# Nanobody substitutions at the interface with a PadR-family regulator

The target is the transcription regulator PadR N-terminal domain-containing protein from Lactobacillaceae.

Target sequence: MAIQMSSELLDGCVLAVLDQEDYYGYALTQRIQATISVSESTLYPVLRRLKNNQFVTTYDQPYQGRNRRYYQITAQGRDELTRIRQDWVIFQANIDALLKER

Starting nanobody, numbered sequentially along its chain: QVQLVESGGGLVQAGGTLKLSCAASGSISSFHIMAWYRQAPGKQRELVASIRSNGYPYYADSVKGRFTISKDNAENTLYLRMNSLKPEDTAVYYCKARRLPGPDAPAYWGQGTQVTVSS

Backbone model:
């Protein structure tokens, strides 16, 4: 059984990917899944939450005959990513203090 | 068809400054994203910095705080100002541009400009 990720960490992972480039939903899922084990059904609520909180926006762009909905990080989303990264540093250090062997 | 031509590379001592330019043969205002990549000998090409059409920049951790990406739509030119250069920054620097969003969209690349940082 794998260690479960909090919703805050999942938010941070999605925002970090979008900080580099805009992605449509399938490509974003594939990019995240290349690094961590998560399902599409787990990521959909993350994207909805990030949009509702105005951390991302969406726009539609046709590509090769298909309409694609792209996610784009906002200024508020970048601020949230910074906060999550700062919290992660502290959290990681605390967990390491208990889990690391000498 | 758009051509990208880099310039401004050269030999510089550690701690020095260079400004790279990437001149486009056509309008850059229609590009979704423009970027600088670099490739050191024996290494894979890596993203250094990018700037999206809305002006949001991205910087790799290794250059954050030292490099600044910018563009001038009137001059159709992308810039990379590199301060506090280190020997580890030695590489061929490439300009990249894409008109469409998404990592799988077709891209234009320049031929590269050499940056060498001596200790």
């Amino acid at each position: 059984m794998a260690i479960q990720m909090s919703s805050e960490l999942l938010d941070g992972c999605v925002l970090a990917v979008l900080d580099q480039e805009d992605y449509y939903g399938y490509a974003l899922t594939q990019r995240i899944q290349a690094t961590i084990s998560v399902s599409e059904s787990t990521l959909y609520p993350v994207l909805r939450r990030l949009k509702n909180n105005q951390f991302v926006t969406t726009y539609d762009q046709p590509y090769q005959g298909r309409n694609r909905r792209y996610y784009q990080i906002t200024a508020q989303g970048r601020d949230e990513l910074t906060r999550i990264r700062q919290d992660w540093v502290i959290f990681q250090a605390n967990i390491d203090a208990l889990l690391k062997e000498r | 068809q758009v051509q990208l031509v880099e310039s401004g590379g050269g030999l510089v001592q550690a701690g020095g400054t260079l400004k790279l330019s990437c001149a486009a043969s056509g309008s850059i205002s229609s590009f979704h994203i423009m970027a600088w990549y670099r490739q050191a000998p024996g290494k894979q090409r890596e993203l250094v910095a990018s700037i999206r059409s809305n002006g949001y920049p991205y910087y790799a951790d290794s250059v954050k705080g030292r490099f600044t990406i910018s563009k001038d739509n009137a001059e159709n030119t992308l810039y990379l100002r590199m301060n506090s250069l280190k020997p580890e920054d030695t590489a061929v620097y490439y300009c990249k541009a894409r008109r469409l969003p998404g990592p799988d969209a077709p891209a234009y690349w320049g031929q590269g400009t050499q940056v060498t940082v001596s200790s």

All structures and binding effects described here are computed, not measured.

## The interface around target D19, Q20 and E21

The first variant combines Y58->R in CDR2 with A105->G in CDR3, and is expected to hurt binding. In the parent, here the starting nanobody, Y58 lies against the target's helical residues D19 and Q20 and hydrogen-bonds to Q20, while A105 only grazes target Y63. The variant cannot be placed on the target with confidence. Losing the ring seems the likelier cause, but the two substitutions are not separated.

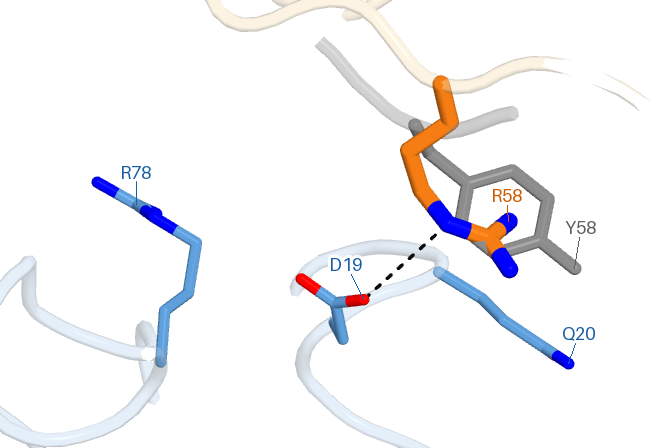
Y58->R near target D19, Q20 and R78, with the old side chain in gray, the new one in orange and target residues in blue. These views use one predicted model apiece and draw its polar contacts as dashes; the description keeps to bonds found in a majority of the models.

On its own, Y58->D is expected to hurt greatly. Aspartate is too short to cover the surface that tyrosine covers, and it would bring a negative charge toward target D19. Either could explain why no reliable binding mode emerges.

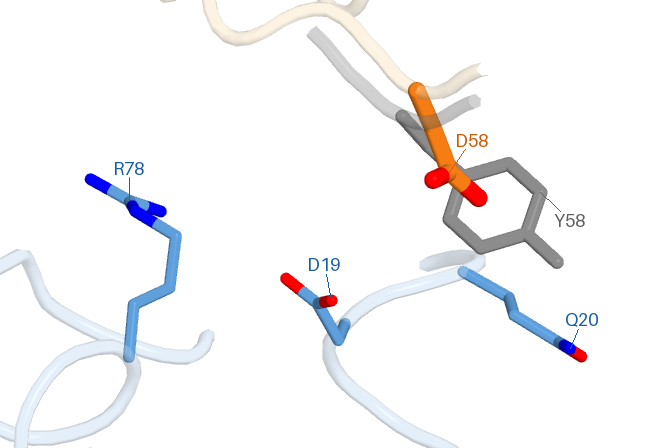
Y58->D with target D19, Q20 and R78.

R98->M, in CDR3, is also expected to hurt greatly. The parent's arginine forms a salt bridge with E21, in a target loop. Methionine is long and flexible but uncharged, and the variant's position on the target becomes uncertain, suggesting that this charge pair helps to locate CDR3.

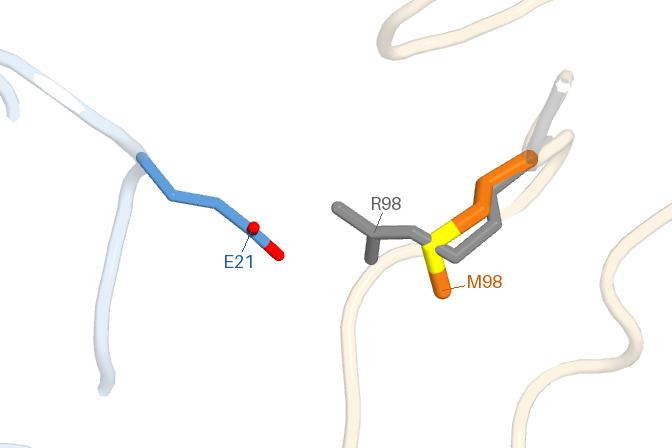
R98->M beside target E21, with the variant overlaid on the parent's pose.

Together, the CDR2 substitutions P57->G and Y58->L are expected to hurt severely. Binder P57 hydrogen-bonds to target R78 through its backbone, a bond that glycine could also make, though from a looser chain. Leucine lacks both the ring and the hydroxyl that Y58 presents to target D19 and Q20. The complex is poorly defined, and this variant cannot apportion the loss.

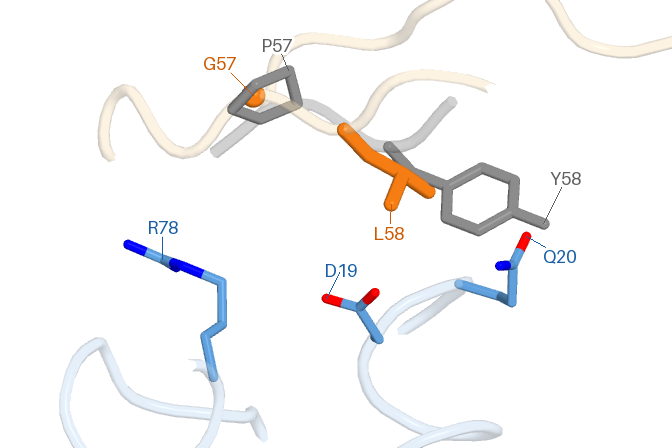
P57->G and Y58->L with target D19, Q20 and R78.

Pairing N54->K in CDR2 with R98->K in CDR3 is expected to help. Lysine at 98 preserves the salt bridge with target E21, which, alongside the methionine result, suggests that positive charge matters more than arginine's particular shape. Binder N54 scarcely reaches target Q72, whereas K54 forms a backbone hydrogen bond to it. Framework residue L47 also comes to rest against target Q20. Neither substitution can be credited alone, and both are carried into the new parent.

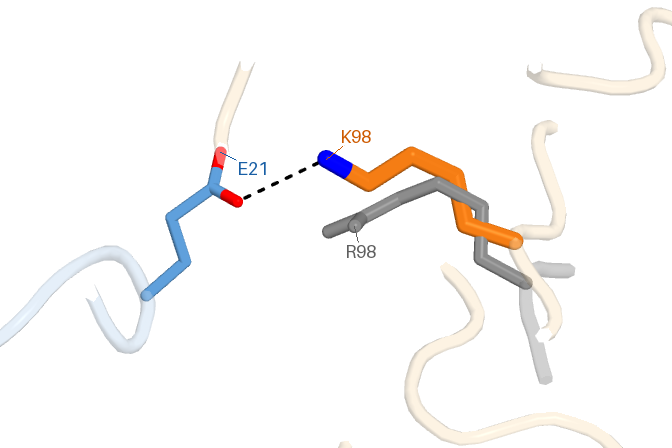
R98->K beside target E21.

## CDR2 and the target segment from L18 to D22

Made singly in this parent, Y58->L is expected to hurt substantially. The tyrosine's packing against target D19 and Q20 gives way to an uncertain binding mode. Leucine is thus enough to cause a large predicted loss without any change at binder position 57, and hydrophobic bulk appears to be a poor replacement for the flat ring.

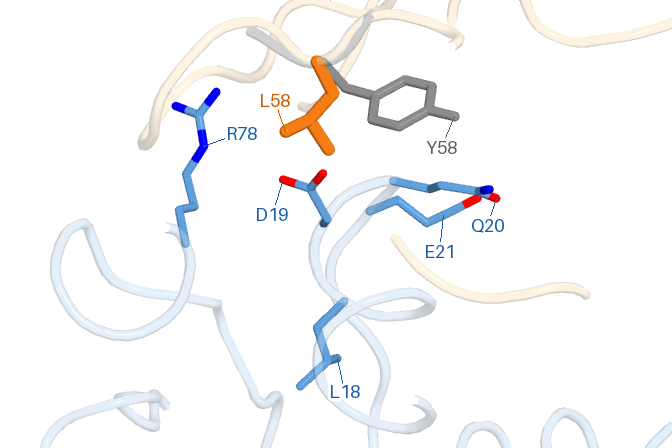
Y58->L with target L18, D19, Q20, E21 and R78, overlaid on the parent's pose.

The CDR2 substitution R52->V is expected to hurt a great deal. Binder R52 donates hydrogen bonds to the backbone of target L18 and D19 and forms a salt bridge with D22, tying the end of a helix to the following loop. Valine's short, nonpolar side chain can do neither, which plausibly accounts for the lack of a dependable pose.

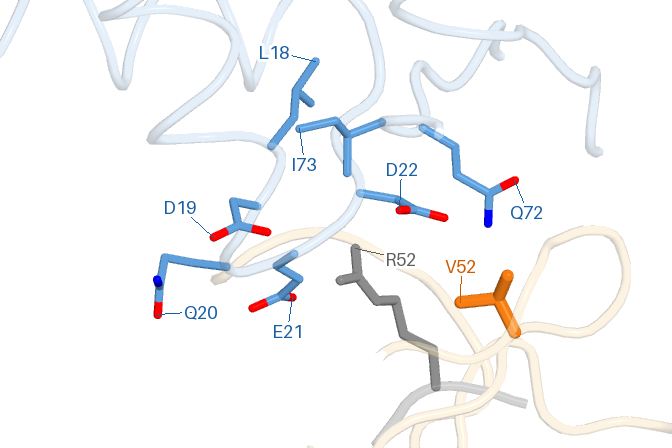
R52->V with target L18 through D22, Q72 and I73.

With Y58->V, the substitution is again expected to hurt heavily. Valine branches close to the backbone and probably cannot reach across target D19 and Q20 as tyrosine does. As with leucine, the nanobody finds no well-defined placement.

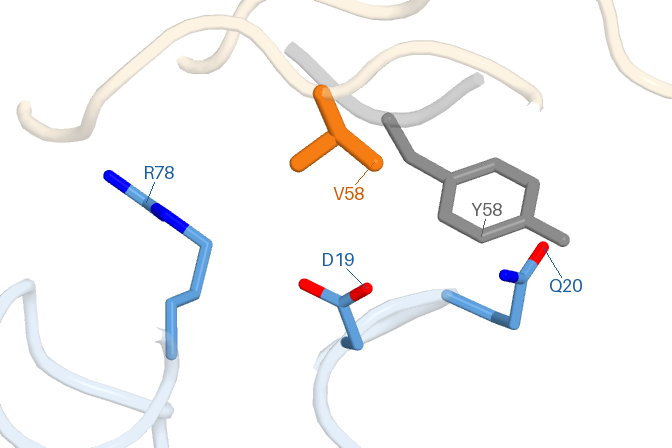
Y58->V with target D19, Q20 and R78.

## Binder Y56 and the CDR3 loop

Y56->D in CDR2, combined with G102->N in CDR3, is expected to hurt greatly. In the parent, Y56 rests on target A75 and R78, and G102 shares a backbone-to-backbone hydrogen bond with target D22. Aspartate might attract R78 but gives up the ring, while asparagine adds a side chain where the two backbones approach closely. The resulting model is too uncertain to show which matters.

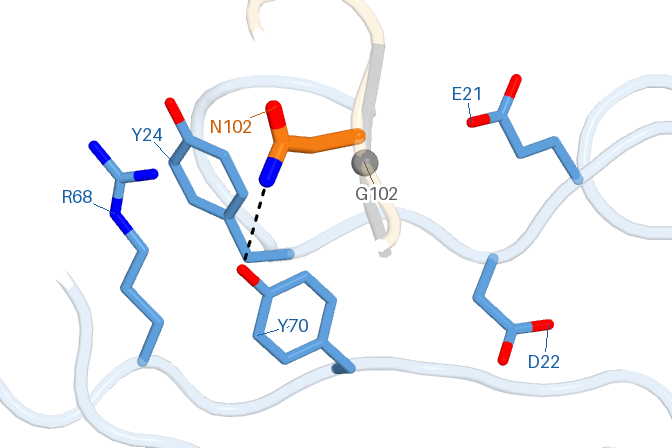
G102->N with target E21, D22, Y24, R68 and Y70.

Replacing both CDR2 tyrosines, through Y56->I and Y58->P, is expected to hurt severely. This removes the rings that cover target A75 and R78 on one side and D19 and Q20 on the other, and proline may also distort the backbone. No trustworthy pose remains. Given the other results at position 58, the loss says little about isoleucine at 56.

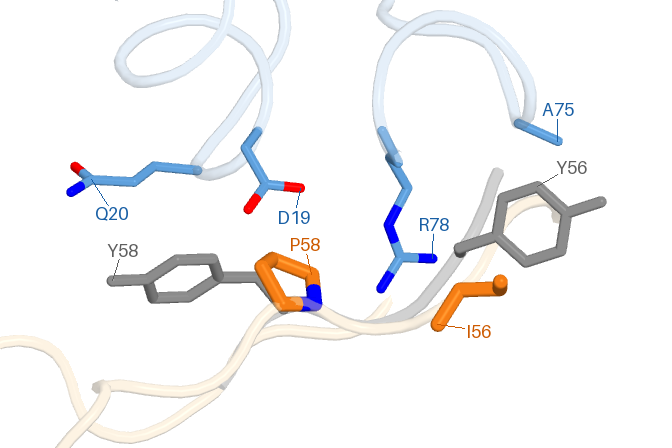
Y56->I and Y58->P with target D19, Q20, A75 and R78, overlaid on the parent's pose.

The CDR3 pair P101->M and P103->M is expected to hurt by a wide margin. Binder P101 sits against the target's strand residues Y59, Q61 and Y70, and P103 against target Y23 and A27. Proline rings stack well on aromatic side chains and also stiffen a loop. Two flexible methionines may forfeit both benefits, consistent with the variant's uncertain placement.

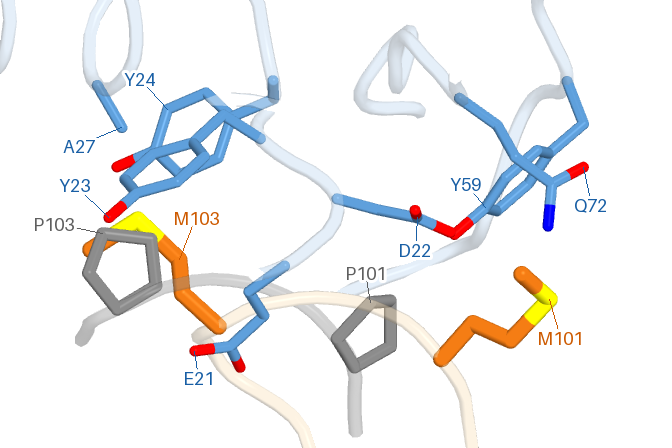
P101->M and P103->M with target E21 through Y24, A27, Y59 and Q72.

K54->H together with D104->G is expected to hurt. The parent's D104, in CDR3, forms a salt bridge with target R68, contacts and hydrogen-bonds to target Y24, and makes a backbone hydrogen bond to target Y63. Glycine keeps no stable contact, and neither does H54, which lacks the parent's backbone bond to target Q72. Binder G102 gains a backbone hydrogen bond to target E21, apparently too little to compensate. More contacts disappear at 104 than at 54, though their effects are not isolated.

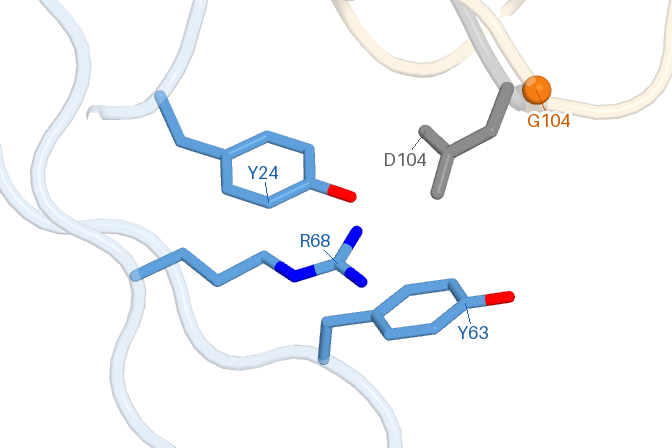
D104->G with target Y24, Y63 and R68.

## CDR2 beside target R78

The single substitution P57->I is expected to help. Isoleucine keeps the backbone hydrogen bond to target R78, and the contacts that change belong to its neighbors. Binder Y56 gains a hydrogen bond to target D19 and exchanges packing on A75 for packing on I73. Binder R52 now lies against target E21, while K54 loses its bond to target Q72. The benefit is probably indirect, with release from proline's constraint letting CDR2 settle differently. This variant becomes the parent.

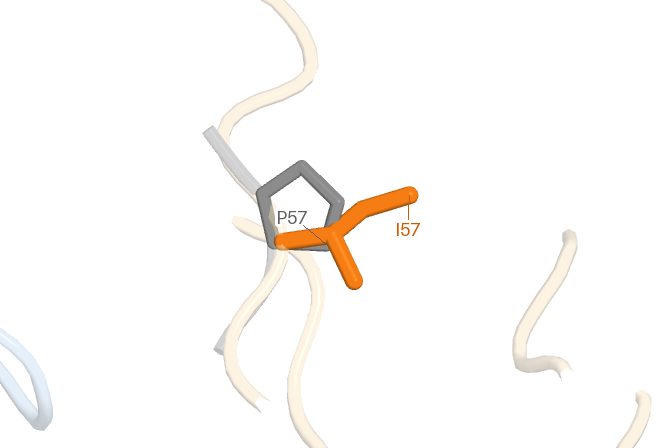
P57->I, with no target residue close enough to be drawn.

Y58->K is expected to hurt greatly. Lysine forms a salt bridge with target D19, but this replaces the tyrosine's packing on D19 and Q20 and its hydrogen bond to Q20. Nearby, binder L47 loses contact with target Q20, and binder Y56 loses both its packing on target I73 and its hydrogen bond to R78. The ring at 58 seems to support the surrounding contacts in a way that a complementary charge does not.

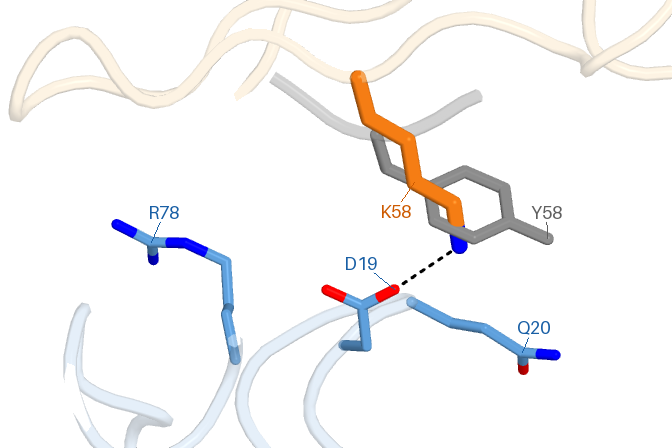
Y58->K with target D19, Q20 and R78.

At the other CDR2 tyrosine, Y56->N is expected to hurt. In this parent, Y56 hydrogen-bonds to target D19 and R78 and lies against I73 and R78. Asparagine makes only glancing contact with target Q72 and I73. It can form hydrogen bonds in principle, but appears too short to reach the tyrosine's partners.

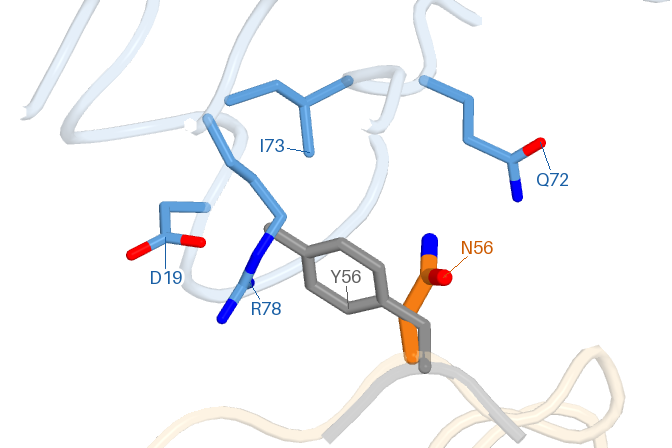
Y56->N with target D19, Q72, I73 and R78.

## The target's acidic loop and adjoining strands

Combining R52->D with D104->A is expected to hurt severely. The first substitution puts a negative charge near target E21 and D22 and removes the donors for the backbone of L18 and D19. The second removes the carboxylate that engages target Y24 and R68. With a salt bridge taken from each of CDR2 and CDR3, no credible pose is found, and either change could contribute.

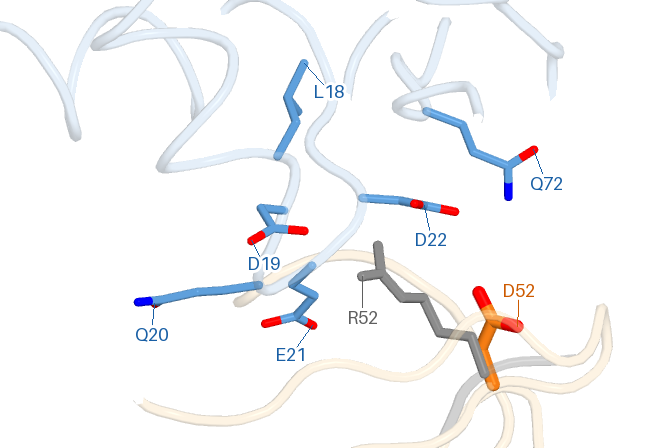
R52->D with target L18 through D22 and Q72, overlaid on the parent's pose.

R52->K with P103->K is likewise expected to hurt greatly. Lysine retains the charge at 52, but lacks the broad guanidinium group with which arginine can engage the backbone of target L18 and D19 as well as D22. At 103, a long charged side chain replaces the proline that fits against target Y23 and A27. The binding mode is uncertain, and the pairing leaves open whether lysine at 52 alone would be tolerated.

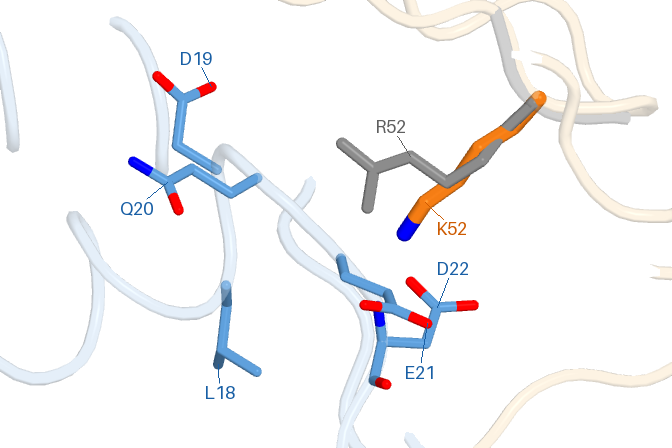
R52->K with target L18 through D22, overlaid on the parent's pose.

The adjacent CDR3 substitutions G102->S and P103->I are expected to hurt substantially. S102 touches target Y70, while I103 lies against target E21, Y23 and Y24 and no longer against A27. The backbone bond to target D22 passes from binder position 102 to positions 101 and 103, and binder K96 gains a salt bridge with E21. In CDR2, R52 trades its bond to the backbone of target D19 for one to Q20 and loses its packing on E21, and Y56 leaves target I73. The new contacts do not by themselves explain the loss, but a shifted CDR3 may be pulling CDR2 out of its preferred fit.

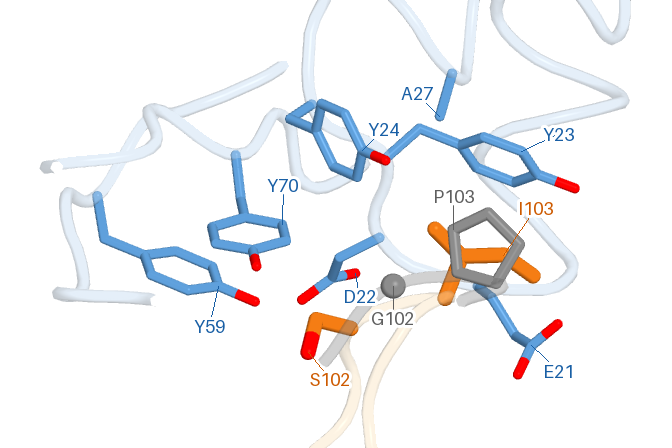
G102->S and P103->I with target E21 through Y24, A27, Y59 and Y70.

K54->N in CDR2, together with P106->E in CDR3, is expected to help. The parent's K54 only brushes target Q72, whereas the restored asparagine hydrogen-bonds to it. Binder P106 has marginal contact with target Y63, and E106 has no persistent target contact. The bond to Q72 is a plausible source of the gain, although an indirect effect of E106 cannot be excluded. Both substitutions are kept.

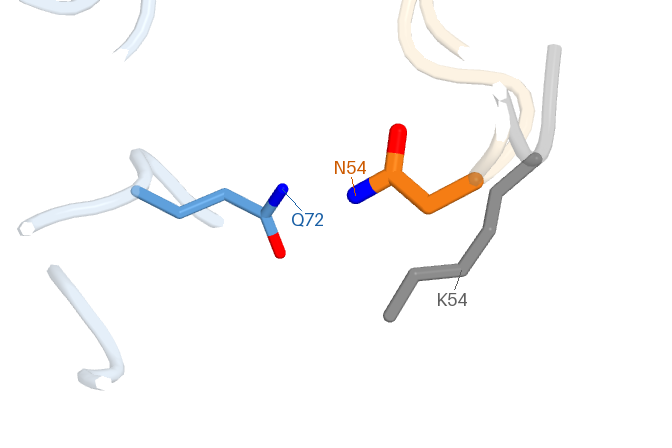
K54->N beside target Q72.

## The resulting interface

This last variant is the best design overall. It differs from the starting nanobody by P57->I, R98->K and P106->E, with position 54 back at asparagine. It is predicted to bind far better than the start, and its interface is modelled with confidence.

Final nanobody: QVQLVESGGGLVQAGGTLKLSCAASGSISSFHIMAWYRQAPGKQRELVASIRSNGYIYYADSVKGRFTISKDNAENTLYLRMNSLKPEDTAVYYCKAKRLPGPDAEAYWGQGTQVTVSS

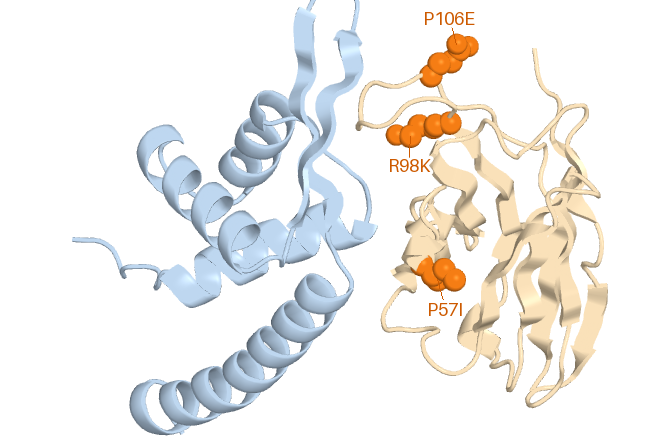
The whole final complex, with the target in pale blue, the binder in pale orange and the side chains that differ from the start as orange spheres.

The predictions favor a binder that surrounds the target segment from L18 to D22 with positive charges and aromatic rings. In CDR2, this means arginine at 52 for the target's L18 and D19 backbone and D22, tyrosine at 56 for D19, I73 and R78, and tyrosine at 58 for D19 and Q20. Isoleucine is preferred to proline at 57, where the backbone makes the contact, and asparagine at 54 can hydrogen-bond to target Q72.

In CDR3, the predictions favor a positive residue at 98 facing target E21 and aspartate at 104 facing target Y24 and R68. They also favor keeping binder P101, G102 and P103, which fit against the target's strands, D22 and Y23 respectively, although these three and D104 are only ever altered in combinations.

The changes to avoid are removing either CDR2 tyrosine ring, neutralizing position 52 or 98, and reshaping the tip of CDR3. Where such a change creates a new salt bridge, the predicted binding is still much weaker.